# Mutations in an antibody Fv against the molybdopterin synthase sulfur carrier subunit

The target was the molybdopterin synthase sulfur carrier subunit from Verrucomicrobiota.

Target sequence: MKLRVLFFSVLRDITGTDEISVEVPAGATMGELLAQVEARWPKIAEWQGSLLLALDQTYVKRDEPLHDGGEVAIMPPVQGG

Starting heavy (HC) and light (LC) chains, each numbered sequentially: VH: QVQLQESGPGLVKPSETLSLTCTVSGFSVSSYSLHWVRQAPGKGLEWLGVINPGGKTNYNTPFTSRLTISVDTSKNQFSLKLSSVTAADTAVYYCARTSMRTLYHWGQGTLVTVSS VL: EIVLTQSPDFQSVTPKEKVTITCRASQSVIFLLHWYQQKPDQSPKLLIKHASELVSGIPSRFSGSGSGTDFTLTINSLEAEDAATYYCQQSFQFPWTFGQGTKLEIK

The predicted pose of the binder on its target:
């Protein structure tokens, strides 16, 4: 299944983009998607669980199941500088 | 290019259901969060609700019992139904698409008058 | 629900002057506060996103600042075409909410 993943604030500086498409296995969770993102951009793992995560504009925890075509937002907890 | 256009009856009788359609182009209704916003004459903007790519909806508190937002992917449209209308529901109704959690793309708006 | 309170409600201003509009949130919205301009008989237009990011195509005389609960829109040298109503809006949590609006007129 495919997800739109949005990066906000300083995370855009790390990734070089506002948005990517990520493909994950059926039944994957937010935590599994975040693990793929952290593997590609190890600097994102430095937030150590303090990131705000949203699925379809609703804040969720890492165990939240994903769905095809879902929108994932990854945000730092404060305005980055 | 992204475009949104509202359509529907300009006049609705009290107690009936207000029904509007937003026709979009330049993107798929199944891929983005889609919002309805209204503005009573001479008043401010009022957020009504959203439908997300997964089909989940969130409605502003006063409308939870009366508002339905839905998507028709075959026509690339999404719609608003507001039941049991009164004169207080007279407004310009806008459809909008989200970009990076903002309302960046707006339709032109359509006036709906609730009157006998 | 997050209430956004703008100040002032109305301001009559002279061209070339600096204009400041404030928006206060009833609780923190982090950086998810946005500013829109609306001219008579037109749809709202996004000016500033994420508190301080100028939207492409918007004149550089517009700027935004703030975080958390206190936000400011600044028009550094007012032009006649800036006569409009301005709204702040938060997208931190549902329901999304707008401020009550600030109307600017030209003297």
């Amino acid at each position: 299944m495919k997800l739109r993943v949005l990066f906000f604030s300083v995370l855009r500086d790390i990734t070089g983009t506002d948005e990517i498409s990520v493909e994950v296995p059926a039944g994957a969770t937010m935590g599994e998607l975040l693990a793929q993102v952290e593997a590609r951009w190890p600097k994102i793992a430095e937030w150590q669980g303090s990131l705000l995560l949203a699925l379809d504009q609703t804040y969720v925890k890492r165990d939240e199941p994903l769905h095809d075509g879902g929108e994932v937002a990854i945000m730092p907890p404060v305005q980055g500088g | 290019q992204v475009q949104l256009q509202e359509s529907g009856p300009g006049l609705v009788k009290p107690s009936e259901t207000l029904s509007l359609t937003c026709t979009v182009s330049g993107f798929s209704v199944s891929s983005y969060s889609l919002h309805w916003v209204r503005q009573a004459p001479g008043k401010g903007l009022e957020w009504l609700g959203v439908i997300n790519p997964g089909g989940k909806t969130n409605y502003n508190t006063p409308f939870t019992s009366r508002l339905t937002i839905s998507v028709d992917t075959s026509k690339n449209q999404f719609s608003l139904k507001l039941s049991s209308v009164t004169a207080a529901d007279t407004a310009v109704y806008y459809c909008a698409r989200t970009s990076m959690r903002t309302l960046y793309h707006w339709g032109q708006g359509t006036l709906v008058t609730v009157s006998s | 629900e997050i209430v956004l309170t703008q100040s002032p409600d109305f301001q009559s201003v002279t061209p070339k002057e600096k204009v400041t509009i404030t928006c206060r949130a009833s609780q923190s919205v982090i950086f998810l506060l946005h500013w829109y301009q609306q001219k008579p008989d037109q749809s709202p237009k996004l000016l500033i996103k994420h508190a301080s990011e100028l939207v492409s195509g918007i004149p550089s005389r517009f700027s935004g600042s703030g975080s958390g609960t206190d936000f400011t829109l600044t028009i550094n040298s007012l032009e006649a075409e800036d006569a409009a109503t301005y709204y702040c809006q938060q997208s931190f949590q549902f329901p999304w909410t707008f401020g009550q609006g600030t109307k600017l007129e030209i003297k």

All structures and effects on binding were computational predictions, not measurements.

## LC Leu32 to Trp

LC Leu32 in CDR-L1, which grazed target Tyr59 and Met75, was mutated to Trp. The mutation seemed to diminish predicted affinity sharply relative to the starting design, which remained the reference. No reliable pose emerged, perhaps because the indole was too large for the space around the leucine.

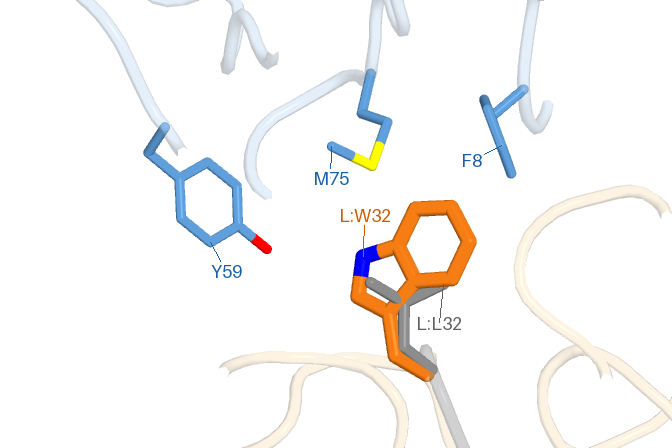
LC Leu32 to Trp, overlaid on the reference pose, with the old side chain gray, the new one orange, and target Phe8, Tyr59 and Met75 blue. Dashes in these pictures mark polar contacts in a single prediction; a bond that most other predictions lack is treated as absent in the text.

## HC Arg101 to Val and LC Phe92 to Tyr

HC Arg101 in CDR-H3, lying against target Phe8 and Gln57, became Val. LC Phe92 in CDR-L3, which packed against target Tyr59 and hydrogen-bonded to it through its own backbone, became Tyr. Together they were predicted to disfavor complex formation strongly. The binding mode was uncertain. Valine may have lacked the necessary reach, but neither mutation was isolated.

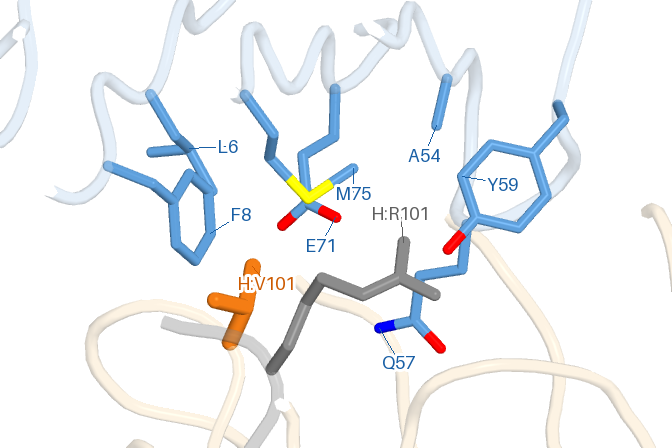
HC Arg101 to Val, overlaid on the reference pose near target Phe8, Gln57 and Met75.

## HC Asn52 to Arg

HC Asn52 in CDR-H2, which rested on target Asp56 and hydrogen-bonded to that residue's backbone, became Arg. The computed affinity trailed that of the reference by a wide margin, and the Fv could not be placed with confidence. Despite the nearby negative charge, arginine was possibly too long for this site.

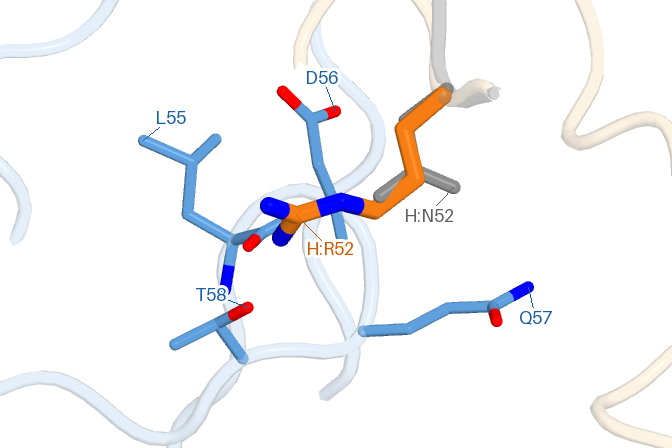
HC Asn52 to Arg, overlaid on the reference pose beside target Asp56 and Gln57.

## HC Thr98 to Ile and LC Ser52 to Asp

HC Thr98 in CDR-H3 became Ile, and LC Ser52 in CDR-L2 became Asp. They had only brushed target Gln57 and Gln79, respectively. Modelled with the target, the variant was seemingly a much weaker binder. It had no dependable pose, and such marginal original contacts did not explain the loss.

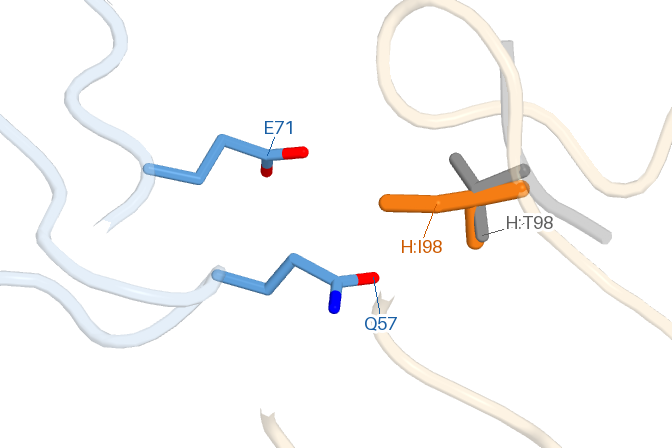
HC Thr98 to Ile, with target Gln57 and Glu71.

## HC His35 to Ser

HC His35 in CDR-H1, in light contact with target Gln57, was mutated to Ser. This form was predicted to grip the target less tightly. Serine made no persistent target contact, suggesting that the larger histidine had helped to enclose the glutamine.

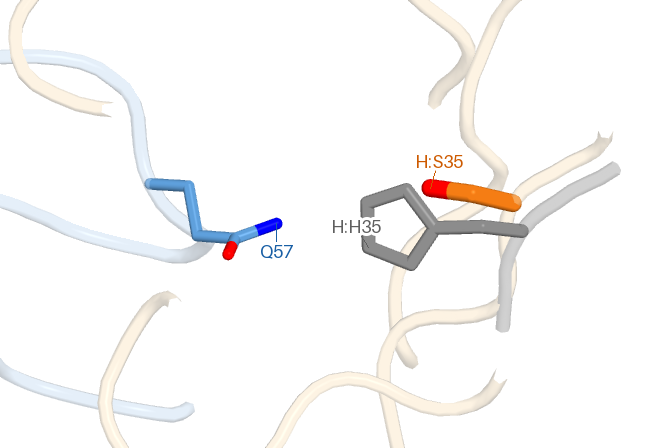
HC His35 to Ser, with target Gln57.

## LC Ile30 to Thr and LC Phe94 to Pro

LC Ile30 in CDR-L1, which skimmed target Leu52, Pro76 and Pro77, became Thr. LC Phe94 in CDR-L3, which lay against target Gln57, became Pro. The pair seemed to leave predicted affinity about intact and was not carried forward. Threonine grazed only target Pro77, and proline scarcely reached target Gln57. A new hydrogen bond from HC Lys56 to target Thr58 may have offset the reduced packing.

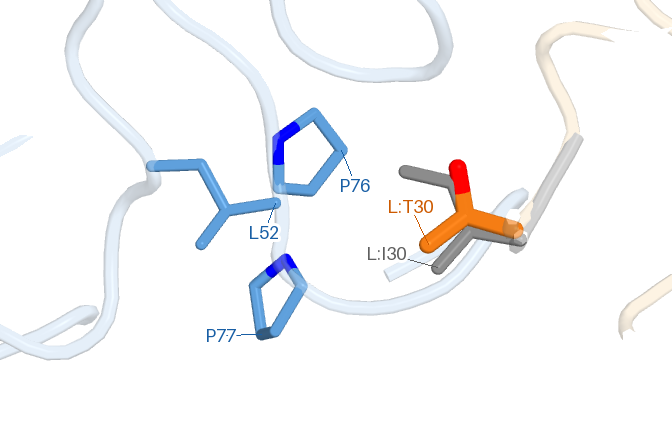
LC Ile30 to Thr, with target Leu52, Pro76 and Pro77.

## HC Ser33 to Phe

HC Ser33 in CDR-H1, a hydrogen-bond partner of target Gln57, became Phe. In the prediction, this likely disfavored complex formation to a large degree. No convincing pose was found. The ring could not replace the hydroxyl's hydrogen bond and probably crowded the site.

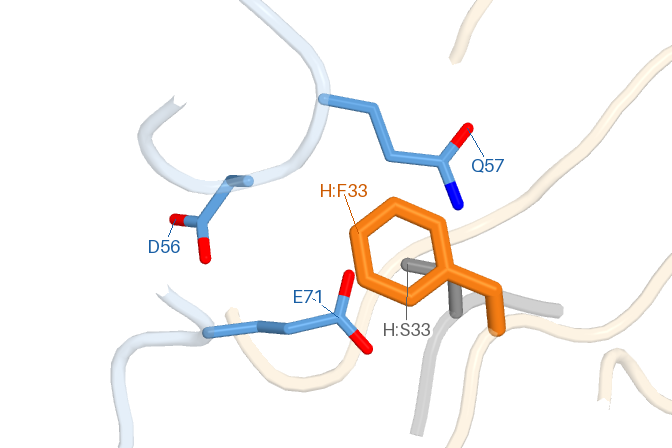
HC Ser33 to Phe, with target Asp56, Gln57 and Glu71.

## HC Tyr32 to Asp and HC Arg101 to Phe

HC Tyr32 in CDR-H1, which leaned on target Arg4, became Asp, while HC Arg101, against target Phe8 and Gln57, became Phe. The expected affinity roughly equalled that of the reference, and neither mutation was kept. Phenylalanine preserved the arginine's packing and extended it to target Ala73 and Met75. Aspartate formed a salt bridge with target Arg4 but sat near target Glu71, so repulsion may have cancelled the gains.

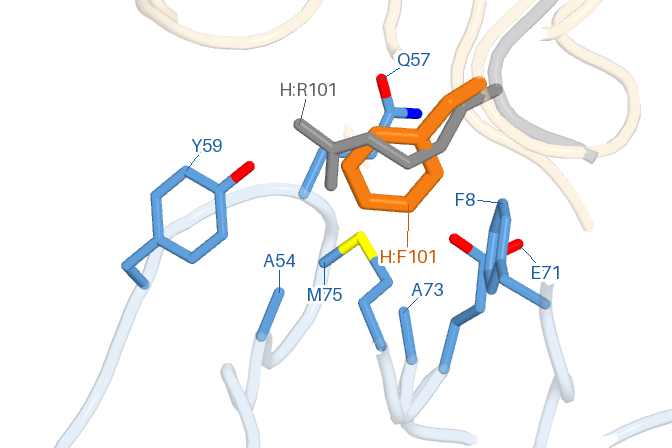
HC Arg101 to Phe, with target Phe8, Gln57, Ala73 and Met75.

## HC Ser33 to Arg and LC Phe92 to Leu

HC Ser33, hydrogen-bonded to target Gln57, became Arg, and LC Phe92, against target Tyr59, became Leu. The modelled variant appeared to be a far weaker binder, with no well-defined pose. Crowding by arginine, loss of the aromatic ring, or both could have been responsible.

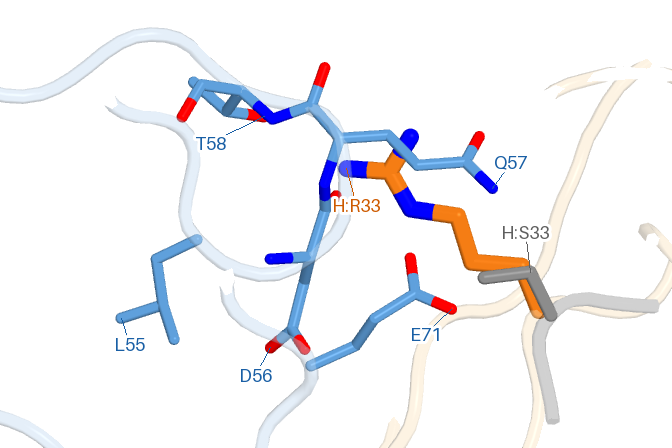
HC Ser33 to Arg, overlaid on the reference pose near target Asp56, Gln57 and Glu71.

## LC Phe92 to Thr

LC Phe92 alone was mutated to Thr, changing the residue that packed against and hydrogen-bonded to target Tyr59. The Thr form was predicted to hold the target much less tightly. Only a glancing contact remained, and the backbone hydrogen bond was gone. The ring had probably both supplied packing and positioned the loop for that bond.

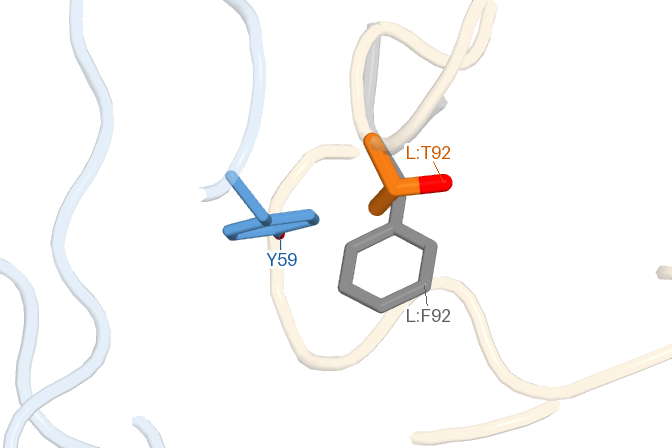
LC Phe92 to Thr, with target Tyr59.

## HC Tyr32 to Lys and LC Phe92 to Trp

HC Tyr32, against target Arg4, became Lys, and LC Phe92, against target Tyr59, became Trp. The mutations seemed to diminish computed affinity greatly, and new contacts could not be assigned. Lysine may have repelled the target arginine, or tryptophan may have been too bulky.

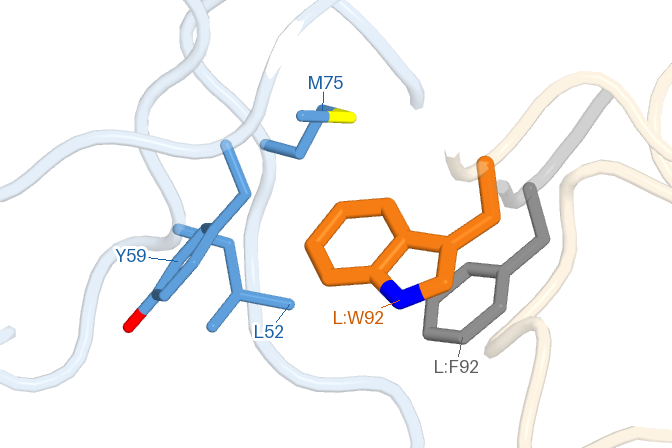
LC Phe92 to Trp, with target Leu52, Tyr59 and Met75.

## HC Asn52 to Gln and HC Met100 to Ala

HC Asn52, bonded to the backbone of target Asp56, became Gln. HC Met100 in CDR-H3, which lay across target Leu6, Phe8 and Asp18, became Ala. The combination was expected to disfavor complex formation heavily, and it yielded no trustworthy pose. Alanine presumably gave up hydrophobic packing, while the longer glutamine may have misplaced its amide.

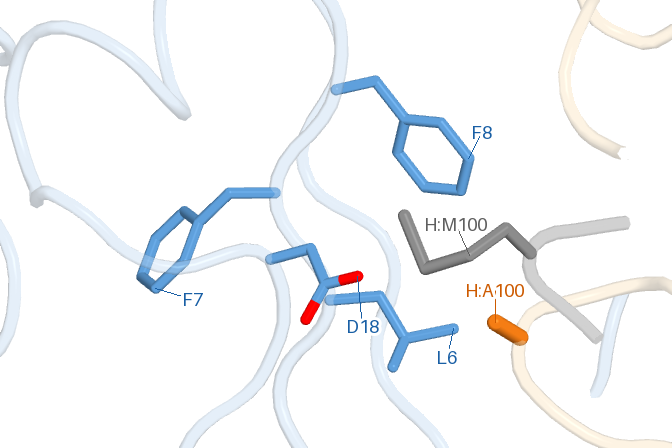
HC Met100 to Ala, with target Leu6, Phe8 and Asp18.

## LC Trp96 to Leu

LC Trp96 in CDR-L3, which pressed against target Gln57, became Leu. The predicted affinity fell far short of that of the reference. The pose was unresolved, but leucine probably could not replace the broad indole surface beside the glutamine.

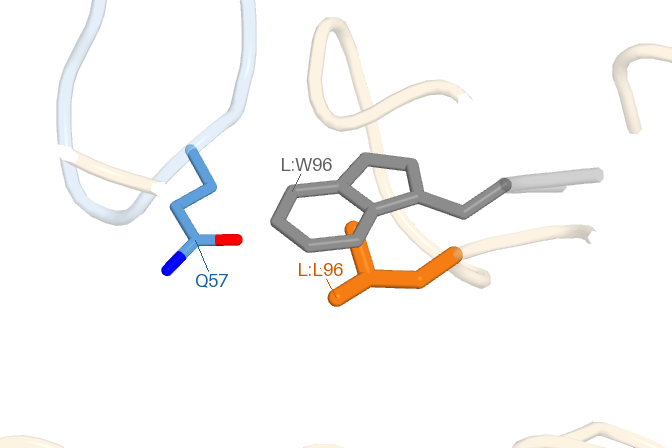
LC Trp96 to Leu, with target Gln57.

## HC Ser33 to Arg and LC Phe94 to Tyr

HC Ser33 became Arg, and LC Phe94 became Tyr. Both had contacted target Gln57, by a hydrogen bond and by packing, respectively. As modelled, the variant was seemingly a much poorer binder and lacked a reliable pose. Arginine was the likelier cause, since every variant enlarging HC Ser33 fared badly, although a tyrosine effect was not excluded.

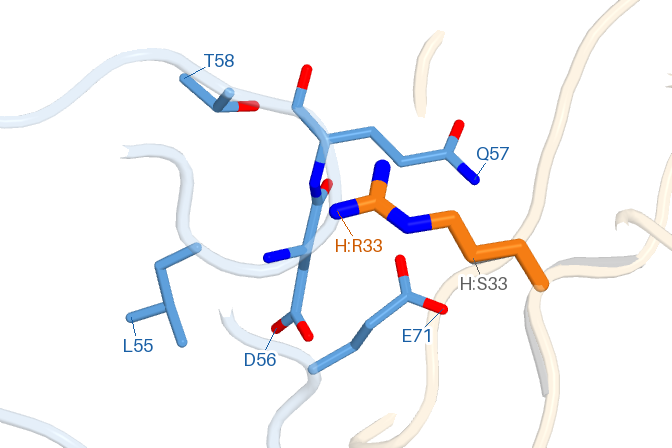
HC Ser33 to Arg, overlaid on the reference pose beside target Asp56, Gln57 and Thr58.

## HC Pro53 to Leu

HC Pro53 in CDR-H2, which sat against target Asp56, became Leu. The Leu form was predicted to grip the target more tightly and became the reference. Leucine kept that contact and also reached target His67, suggesting that its longer nonpolar side chain covered surface that proline could not.

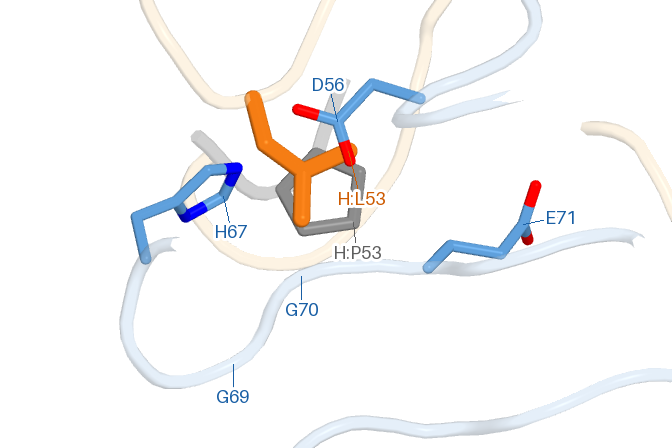
HC Pro53 to Leu, with target Asp56 and His67.

## LC Phe92 to His

In the reference carrying HC Leu53, LC Phe92, still packed against and bonded to target Tyr59, became His. This seemed to enhance predicted affinity and was carried forward. Histidine retained the packing and backbone hydrogen bond and added a side-chain hydrogen bond to the tyrosine, while LC Leu32 settled against target Met75. A compact, polar ring apparently suited both the tyrosine's ring and its hydroxyl.

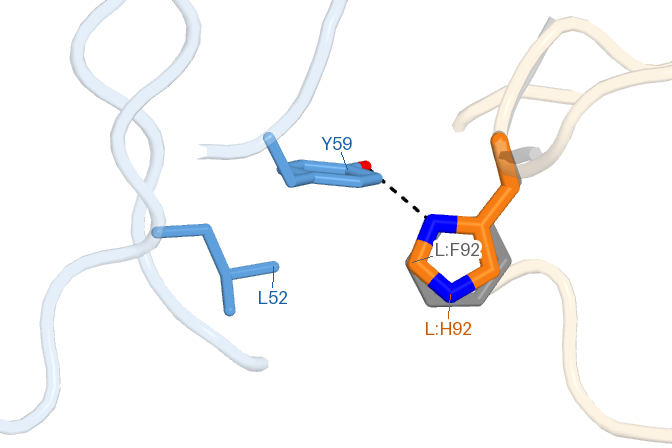
LC Phe92 to His, with target Leu52 and Tyr59.

## HC Asn52 to Leu

HC Asn52, which in the updated reference simply packed against target Asp56, became Leu. The mutation was predicted to disfavor complex formation and was dropped. Leucine maintained that contact, but HC Arg101 lost the packing it had by then made with target Met75. A small polar residue may have better suited the acidic neighbor, though the local contacts did not settle this.

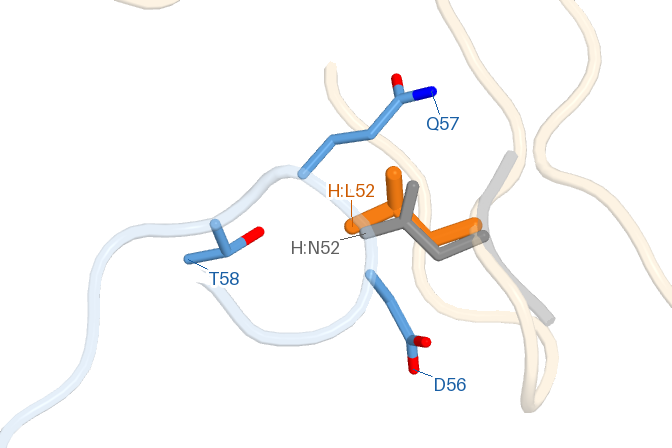
HC Asn52 to Leu, with target Asp56, Gln57 and Thr58.

## HC Gly54 to Arg and HC Arg101 to Trp

HC Gly54 in CDR-H2, which grazed target Asp56, became Arg. HC Arg101, then packed against target Phe8, Gln57 and Met75 and hydrogen-bonded to the Gln57 backbone, became Trp. The computed affinity conferred by the pair exceeded that of the reference, and both were kept.

HC Arg54 lay against target His67. HC Trp101 covered target Phe8, Ala54, Gln57, Tyr59, Ala73 and Met75 and hydrogen-bonded to target Glu71. LC Leu32 also gained packing with target Phe8. Meanwhile, target Gln57 lost packing from HC Ser33 and a hydrogen bond from HC His35, and LC His92 lost its backbone bond to target Tyr59. Filling a largely nonpolar patch with an indole plausibly outweighed these losses, but neither mutation was tested alone.

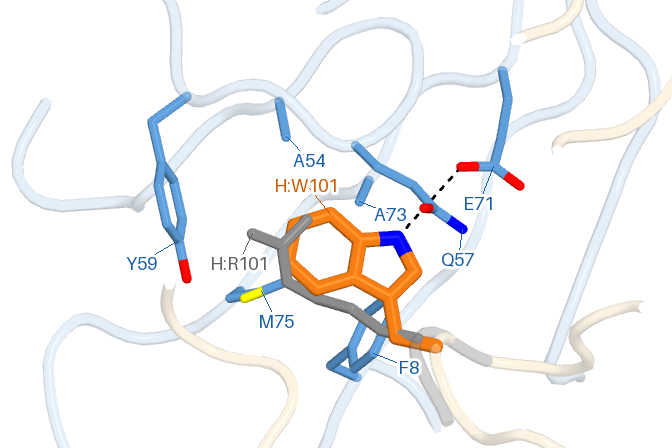
HC Arg101 to Trp, with target Phe8, Ala54, Gln57, Tyr59, Glu71, Ala73 and Met75.

## HC Pro53 to Leu, Gly54 to Arg and Arg101 to Trp with LC Phe92 to His

The best design combined these mutations. It was predicted to bind far better than the starting Fv, and its interface was modelled with confidence.

Final sequence: VH: QVQLQESGPGLVKPSETLSLTCTVSGFSVSSYSLHWVRQAPGKGLEWLGVINLRGKTNYNTPFTSRLTISVDTSKNQFSLKLSSVTAADTAVYYCARTSMWTLYHWGQGTLVTVSS VL: EIVLTQSPDFQSVTPKEKVTITCRASQSVIFLLHWYQQKPDQSPKLLIKHASELVSGIPSRFSGSGSGTDFTLTINSLEAEDAATYYCQQSHQFPWTFGQGTKLEIK

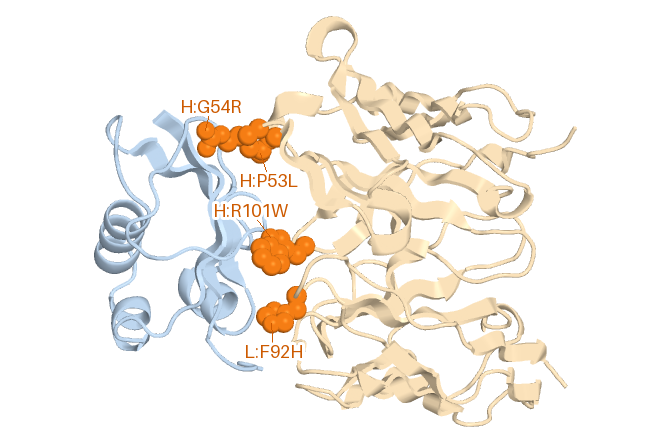
The final complex, with the target pale blue, the binder pale orange and side chains differing from the start as orange spheres.

The predictions favored broad nonpolar coverage of the target's strands around Phe8 and Met75. HC Trp101 lay on this patch and donated a hydrogen bond to target Glu71, supported by HC Met100 and LC Phe31, Leu32 and His50. Target Tyr59 was best served by a compact, hydrogen-bonding ring at LC position 92. Target Gln57 was held by a hydrogen bond from HC Thr98 and by the rings of LC Trp96 and Phe94, of which the tryptophan appeared less replaceable.

Near target Asp56 and His67, the predictions favored keeping the small, polar HC Asn52 beside longer side chains, Leu at HC position 53 and possibly Arg at 54. Elsewhere, HC Tyr32 rested on target Arg4, and LC Glu53 formed a salt bridge with target Arg12. LC Lys49 in the framework paired with target Asp18, although it also lay near the like-charged Arg12.

The predictions argued against bulky residues at HC position 33, Trp at LC position 32, Arg or Leu at HC position 52, and trading the rings of HC His35, LC Phe92 or LC Trp96 for smaller, nonaromatic side chains.